# Mutating a nanobody against a Dysgonomonas DUF5018 protein

Target, a DUF5018 domain-containing protein from Dysgonomonas: MKKLIYTIFILAGCILLNNCSTPDDDIDADLALNQADKITRFRVYKNINEFYDATISHDDTTIVLSLPANMGLDKLQPEVIVSENAKVSPSSGAIQSFITPPVIYKVVAQDGTHIREYKVTVNNNLN

Starting binder, a 118-residue nanobody (VHH): QVQLVESGGGLVQAGGSLRLSCAASRSISNIAIMGWYRQAPGKQRELVADISRRGSAIYADSVKGRFTIARDNAKNTAYLQMNSLKPEDTAVYYCNAVRLGGLLELLWGQGTQVTVSS

Here is the predicted structure of the unmutated complex.
Amino acid sequence: MKKLIYTIFILAGCILLNNCSTPDDDIDADLALNQADKITRFRVYKNINEFYDATISHDDTTIVLSLPANMGLDKLQPEVIVSENAKVSPSSGAIQSFITPPVIYKVVAQDGTHIREYKVTVNNNLN
Amino acid sequence: QVQLVESGGGLVQAGGSLRLSCAASRSISNIAIMGWYRQAPGKQRELVADISRRGSAIYADSVKGRFTIARDNAKNTAYLQMNSLKPEDTAVYYCNAVRLGGLLELLWGQGTQVTVSS
């Protein structure tokens, strides 16, 4: 069961490597898990009609989100979307305070070894 | 718990059209975003389109101009009109929603198969 699951993930990863041949790689199939460790959305909802998306820099691992002045920064629930099968801590929707920057969001890839830490700054300076 | 139910998938010839529907299993409020993701064999799940309550839509580049997302806020139902279908659009299509009921909650459907034949 676990090896079949890993085999499926290996096939998905092969497409990302830009090889068109049938990638029948038998070399260590258990270790060829997805290595991607990115945050692809960091969003705060003000209400069901309004949300604000962060600017995400993968190269220097920073996230900057600007909110309207009338939003407090002490109890926010960011929606966080990450790479396929990666995990993020704090989790998406978790209540977090952003009064004191930076707040660290850690992404661990499916392979358990590729890790990216984002420094998150949230301000409420939008008009 | 609210459940999402997809319908409208199936087999279609290249160049054809399909319309997917997604409805919440119960009448509830607090759905901020409704959308569609797809996963083709051997690929990662990817965003196809999503739409806010105010009608602001985002589309994947691969579907712009061919697909149109709409939602009926009163029924908490989303629709994906898929025109000019290509074999590359073959995938399982998953409905997705963001619910804001005390805590933020991500809702997913079980998926519907779309197969586009040459």
């Amino acid at each position: 069961m676990k090896k079949l699951i890993y085999t499926i993930f290996i096939l998905a990863g092969c497409i990302l490597l830009n090889n068109c041949s049938t990638p029948d790689d038998d070399i260590d199939a258990d270790l060829a898990l997805n290595q991607a460790d990115k945050i692809t959305r960091f969003r705060v909802y003000k209400n069901i009609n309004e949300f604000y998306d962060a600017t995400i820099s993968h190269d220097d691992t920073t996230i900057v989100l600007s909110l309207p002045a009338n939003m407090g920064l002490d109890k926010l629930q960011p929606e966080v979307i990450v790479s396929e099968n990666a995990k993020v801590s704090p989790s998406s929707g978790a209540i977090q305070s952003f009064i004191t920057p930076p707040v660290i969001y850690k992404v661990v890839a499916q392979d358990g070894t590729h890790i990216r830490e984002y420094k998150v700054t949230v301000n409420n300076n939008l008009n | 718990q609210v459940q999402l139910v997809e319908s409208g998938g199936g087999l279609v010839q290249a160049g054809g059209s399909l319309r997917l529907s997604c409805a919440a299993s119960r009448s509830i409020s607090n759905i901020a975003i409704m959308g569609w993701y797809r996963q083709a064999p051997g690929k990662q799940r990817e965003l196809v389109a999503d739409i806010s309550r105010r009608g602001s839509a985002i589309y994947a580049d691969s579907v712009k101009g061919r697909f149109t997302i709409a939602r009926d806020n009163a029924k908490n139902t989303a629709y994906l009109q898929m025109n000019s279908l290509k074999p590359e659009d073959t995938a399982v299509y998953y409905c997705n929603a963001v619910r804001l009921g005390g805590l933020l909650e991500l809702l997913w459907g079980q998926g519907t198969q779309v197969t586009v034949s040459s």

Numbering is sequential along each chain, with no antibody scheme applied. The site lies largely on the target's strands and adjoining loops. All three binder CDRs start out gathered around target Tyr45, Ile48 and Phe51, with a salt bridge to target Arg41 and further packing on target Ile95.

Every structure and every effect on binding here is a computer prediction, not a measurement. Each mutant is built from and compared with the incumbent, the best design so far.

## 1. A32I and L100Q

First come A32I and L100Q: predicted binding worsens sharply. Binder Ala32 (CDR1) and Leu100 (CDR3) both pack on target Tyr45 and Ile48, with Leu100 also reaching Asn47. The mutant has no reliable pose. Added bulk at 32 or added polarity at 100 could each disturb this largely hydrophobic patch.

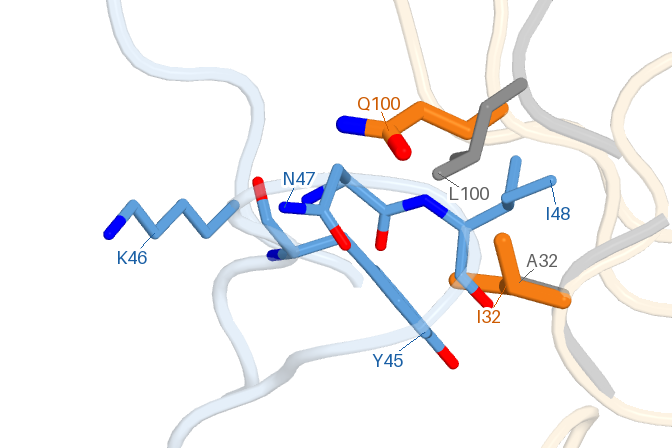
A32I and L100Q overlaid on the earlier pose, with old side chains gray, new ones orange, and target Tyr45, Lys46, Asn47 and Ile48 blue. Each close-up shows one of several predicted models, with close polar atoms joined by dashes; the text follows the consensus of the predictions, so the two can differ.

## 2. R54D

What R54D produces is much weaker predicted binding. In CDR2, Arg54 rests against target Asn49, whereas the aspartate mutant cannot be placed with confidence. A short acid probably cannot replace the long, positive side chain.

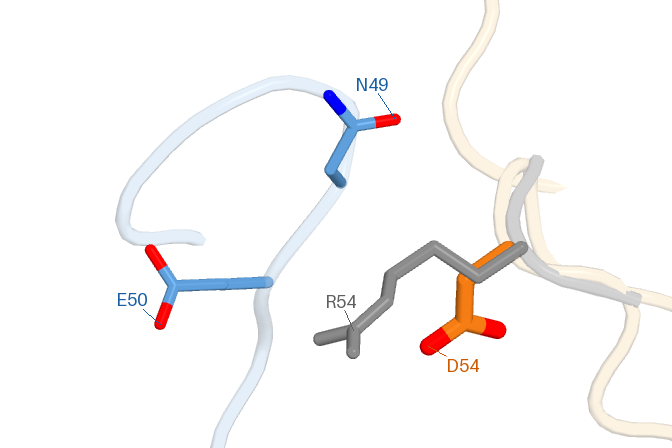
R54D overlaid on the earlier pose, with target Asn49 and Glu50.

## 3. I33T and L104P

The I33T/L104P mutant is predicted to engage the target less strongly than the incumbent. Binder Ile33 (CDR1) packs on target Tyr45 and Phe51, and Leu104 (CDR3) on Tyr45; afterwards the pose is uncertain. Threonine brings a hydroxyl to an aromatic surface and proline constrains the backbone, so either may be responsible.

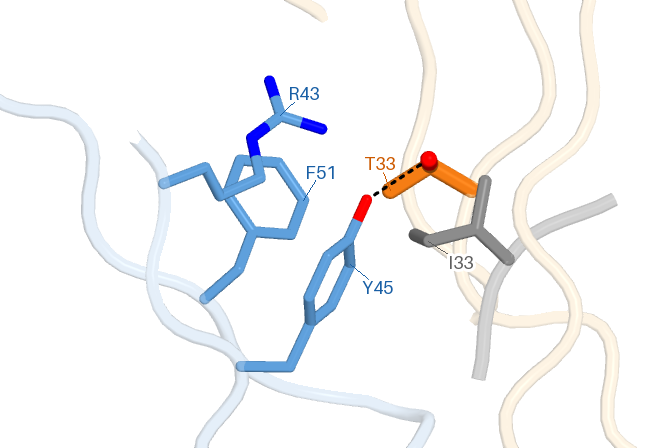
I33T with target Arg43, Tyr45 and Phe51.

## 4. A32V

The way I read the prediction, A32V is a large loss for binding. Alanine's fit against target Tyr45 and Ile48 gives way to no dependable pose. Two extra methyl groups are enough, suggesting a tight space that would exclude isoleucine too.

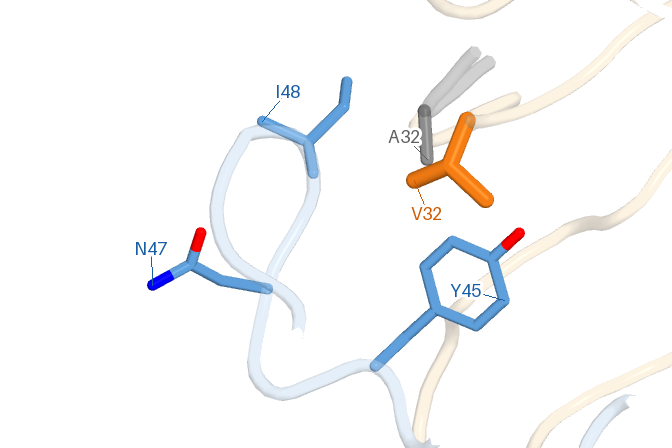
A32V with target Tyr45, Asn47 and Ile48.

## 5. R53Y and G102S

Introduced together, R53Y and G102S are a predicted improvement. In CDR2, Tyr53 keeps arginine's packing on target Ile48 but loses its hydrogen bond to Asn49. In CDR3, Ser102 only grazes target Gln77, as glycine does. An aromatic ring may suit Ile48 better, but the contacts don't explain the gain or apportion it. Both mutations carry forward.

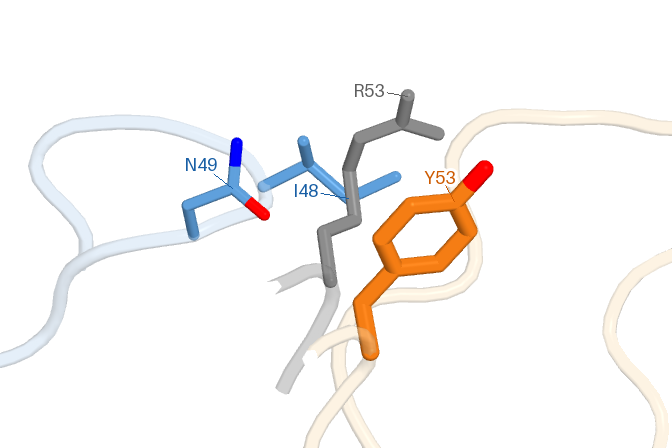
R53Y with target Ile48 and Asn49.

## 6. L103F and L106K

Next are L103F and L106K, both in CDR3: predicted binding worsens. The pose changes too. Leu103, which in this incumbent just brushes target Gln77, becomes a phenylalanine with no consistent contact. Leu106 packs on target Glu79, but Lys106 only skims Ile48, forming no salt bridge with that acid.

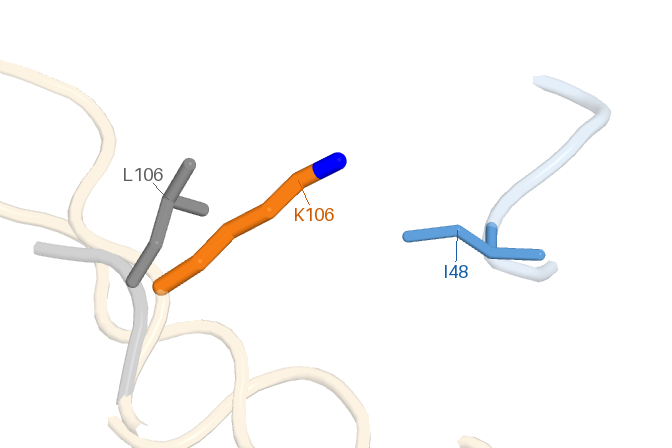
L106K with target Ile48, the old binder overlaid on the new pose.

## 7. R54D and V98E

What R54D and V98E produce is far weaker predicted binding. Binder Arg54 lies against target Asn49 and Val98 (CDR3) against Tyr45, and the mutant finds no convincing pose. Putting a charge against the ring looks costly, but R54D is already damaging alone, so V98E cannot be judged separately.

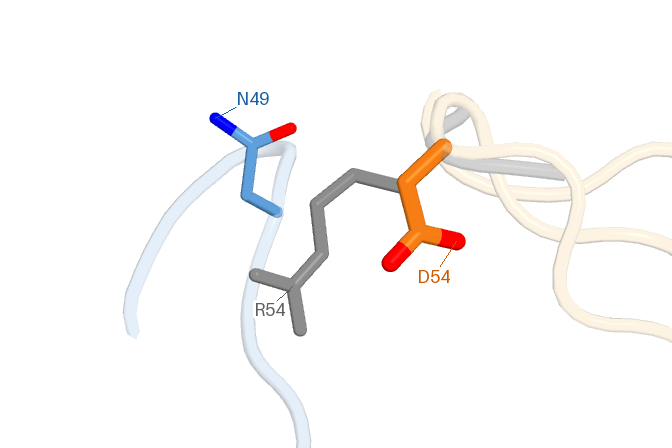
R54D overlaid on the earlier pose, with target Asn49.

## 8. D50E and L106E

The D50E/L106E mutant is expected to engage the target more strongly than the incumbent. In CDR2, Asp50 forms a salt bridge with target Arg41, while the longer Glu50 reaches both Arg41 and Arg43. Binder Glu106 trades packing on target Glu79 for a hydrogen bond to Ser92, at the price of sitting near Glu79's like charge.

Elsewhere, binder Gln44 gains a hydrogen bond to target Asn34, and Leu103 packs on Ile95 again. Both mutations stay, though this mutant alone cannot divide the credit.

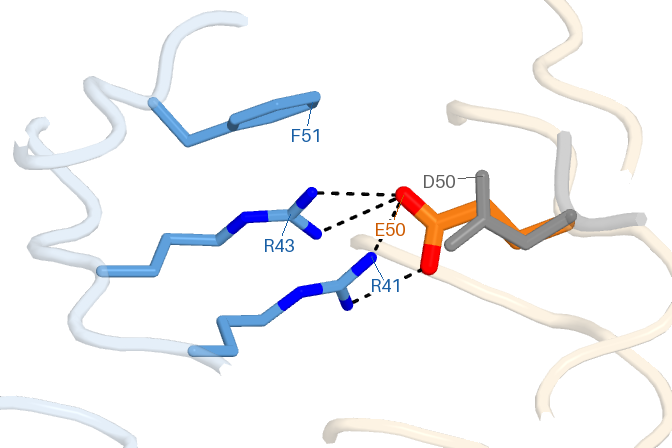
D50E with target Arg41, Arg43 and Phe51.

## 9. E50Q

As I see it, E50Q is a major predicted loss. Glutamine has glutamate's length but no charge to pair with target Arg41 and Arg43, and the modelled pose becomes unreliable. Reach alone is apparently not enough.

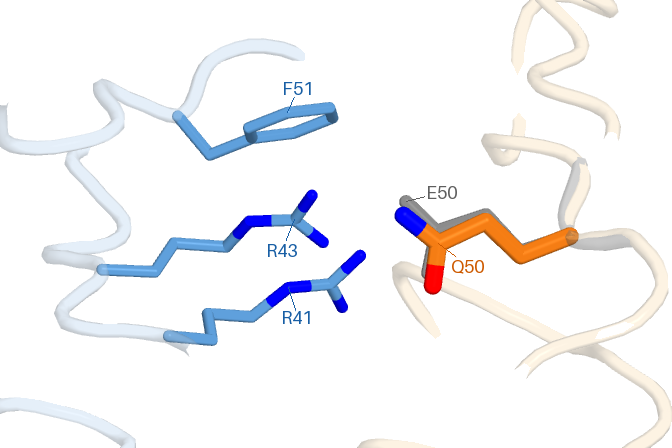
E50Q overlaid on the earlier pose, with target Arg41, Arg43 and Phe51.

## 10. E50D

Introduced into this binder, E50D is a large predicted setback. Aspartate keeps the salt bridge to target Arg41 but loses Arg43. Binder Gln44 also loses its hydrogen bond to target Asn34, while Leu104 gains packing on Glu79. With Glu106 still present, this reversal isolates position 50, which seems to need both charge and length.

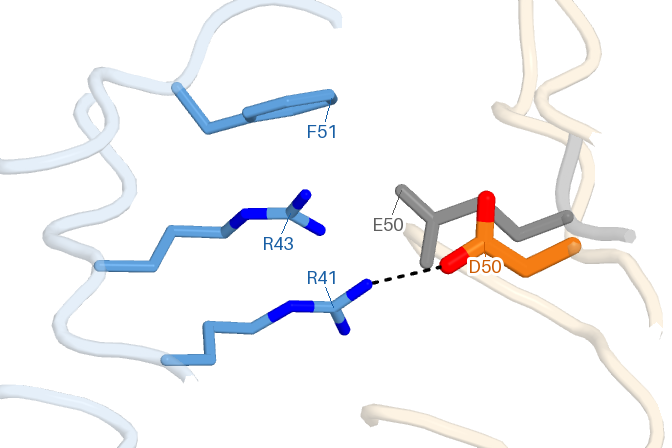
E50D with target Arg41, Arg43 and Phe51.

## 11. L103N

Now for L103N: predicted binding worsens greatly. Binder Leu103 packs on target Ile95, whereas asparagine makes only glancing contact with Ile95 and Gln77. A smaller, polar amide is probably a poor partner for that hydrocarbon side chain.

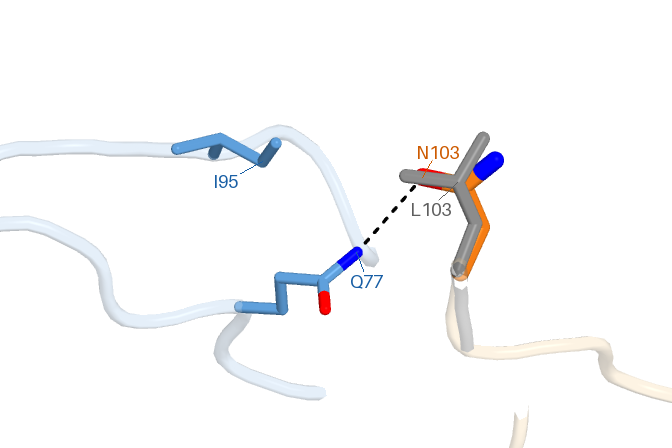
L103N with target Gln77 and Ile95.

## 12. L103I

What L103I produces is weaker predicted binding, by a smaller margin than L103N. Isoleucine loses leucine's packing on target Ile95 and just brushes Gln77. The two are equally large and similarly greasy, so shape seems to matter: isoleucine branches closer to the backbone.

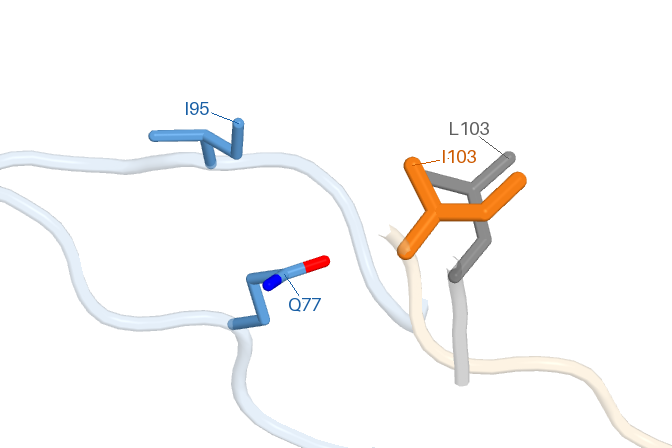
L103I with target Gln77 and Ile95.

## 13. I33W and S102H

The I33W/S102H mutant is predicted to engage the target far less strongly than the incumbent. Binder Ile33 sits on target Tyr45 and Phe51, and Ser102 lightly touches Gln77; with both enlarged, no trustworthy pose emerges. Tryptophan may crowd the two rings, though histidine could contribute.

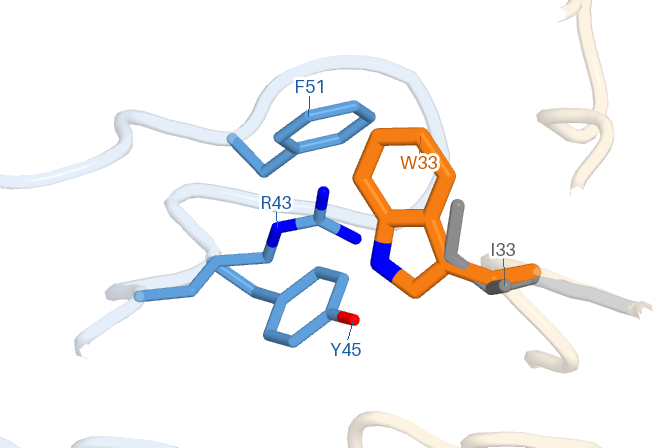
I33W overlaid on the earlier pose, with target Arg43, Tyr45 and Phe51.

## 14. N30M and A32W

By my reading, N30M with A32W is a heavy predicted loss. In CDR1, Asn30 only grazes target Ile48, while Ala32 fits against Tyr45 and Ile48. The mutant's placement is uncertain. Tryptophan is the likelier cause, since even valine seems too large here, but N30M is untested alone.

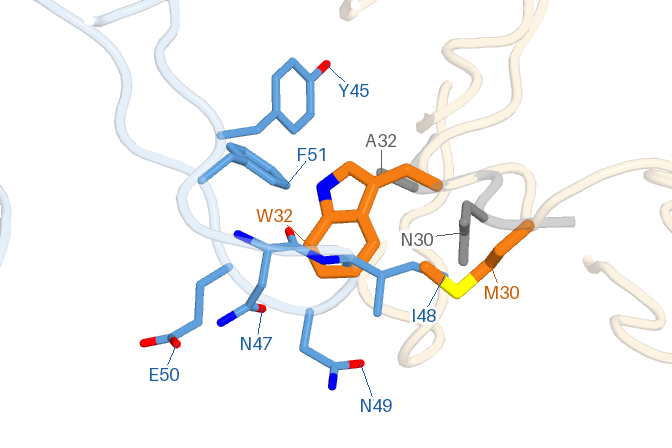
N30M and A32W overlaid on the earlier pose, with target Tyr45, Asn47, Ile48, Asn49, Glu50 and Phe51.

## 15. Y53F and L103F

Introduced together, Y53F and L103F are a severe predicted setback. Binder Tyr53 packs on target Ile48 and Leu103 on Ile95, but the mutant has no credible pose. One mutation removes a hydroxyl and the other adds a bulky ring. The latter fits the other losses at 103, although the hydroxyl may also matter.

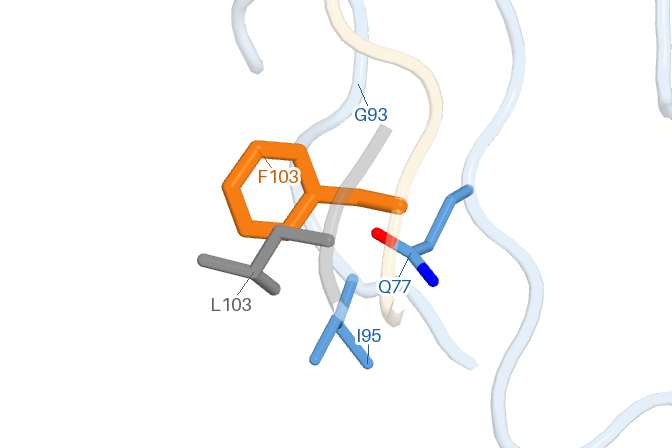
L103F overlaid on the earlier pose, with target Gln77, Gly93 and Ile95.

## 16. I33V

Here the mutation is I33V: predicted binding improves. Valine keeps isoleucine's packing on target Tyr45 and Phe51 with one carbon fewer. Binder framework residue Gln44 exchanges its hydrogen bond to target Asn34 for packing on target Leu33 and Ser83. The smaller, still nonpolar side chain may let the binder settle more comfortably, and it is kept.

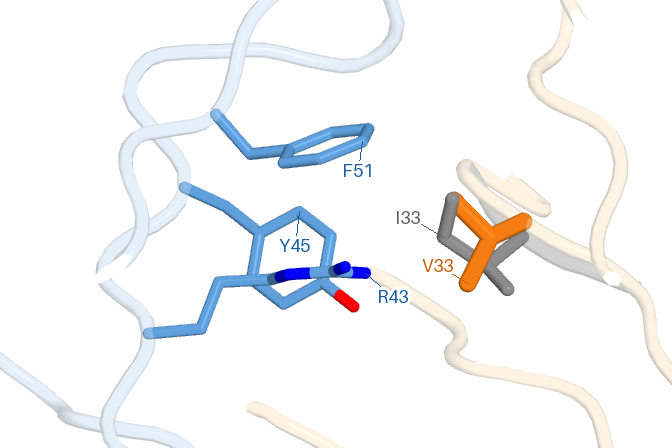
I33V with target Arg43, Tyr45 and Phe51.

## What this target wants

The best design carries I33V, D50E, R53Y, G102S and L106E. It has a confidently modelled interface and is predicted to bind far better than the starting nanobody.

Final sequence: QVQLVESGGGLVQAGGSLRLSCAASRSISNIAVMGWYRQAPGKQRELVAEISYRGSAIYADSVKGRFTIARDNAKNTAYLQMNSLKPEDTAVYYCNAVRLGSLLEELWGQGTQVTVSS

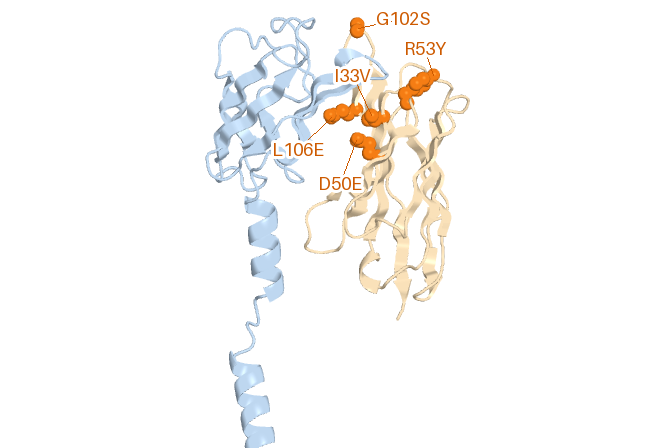
The whole final complex, with the target pale blue, the binder pale orange and side chains that differ from the start as orange spheres.

The predictions favor compact, nonpolar packing around target Tyr45, supplied by binder Ala32, Val33, Val98, Leu100 and Leu104. Single mutations support alanine over valine at 32 and valine over isoleucine at 33; the other three positions change only in pairs. The predictions also favor a long acid at binder position 50, bridging target Arg41 and Arg43, and leucine specifically at 103, against target Ile95.

Around that core, binder Tyr53 covers target Ile48 and Arg54 rests on Asn49. The binder's Ser102 and Leu104 make backbone hydrogen bonds with target Gln77, its Glu106 bonds to Ser92, and its framework Gln39 and Gln44 bond to Glu84. The individual benefits of Tyr53, Ser102 and Glu106 remain unproven.

The predictions argue against extra bulk at binder position 32, a shorter or neutral side chain at 50, aspartate at 54, and polar or differently branched replacements at 103. More tentatively, they favor keeping large rings and polar groups out of the positions that pack on target Tyr45.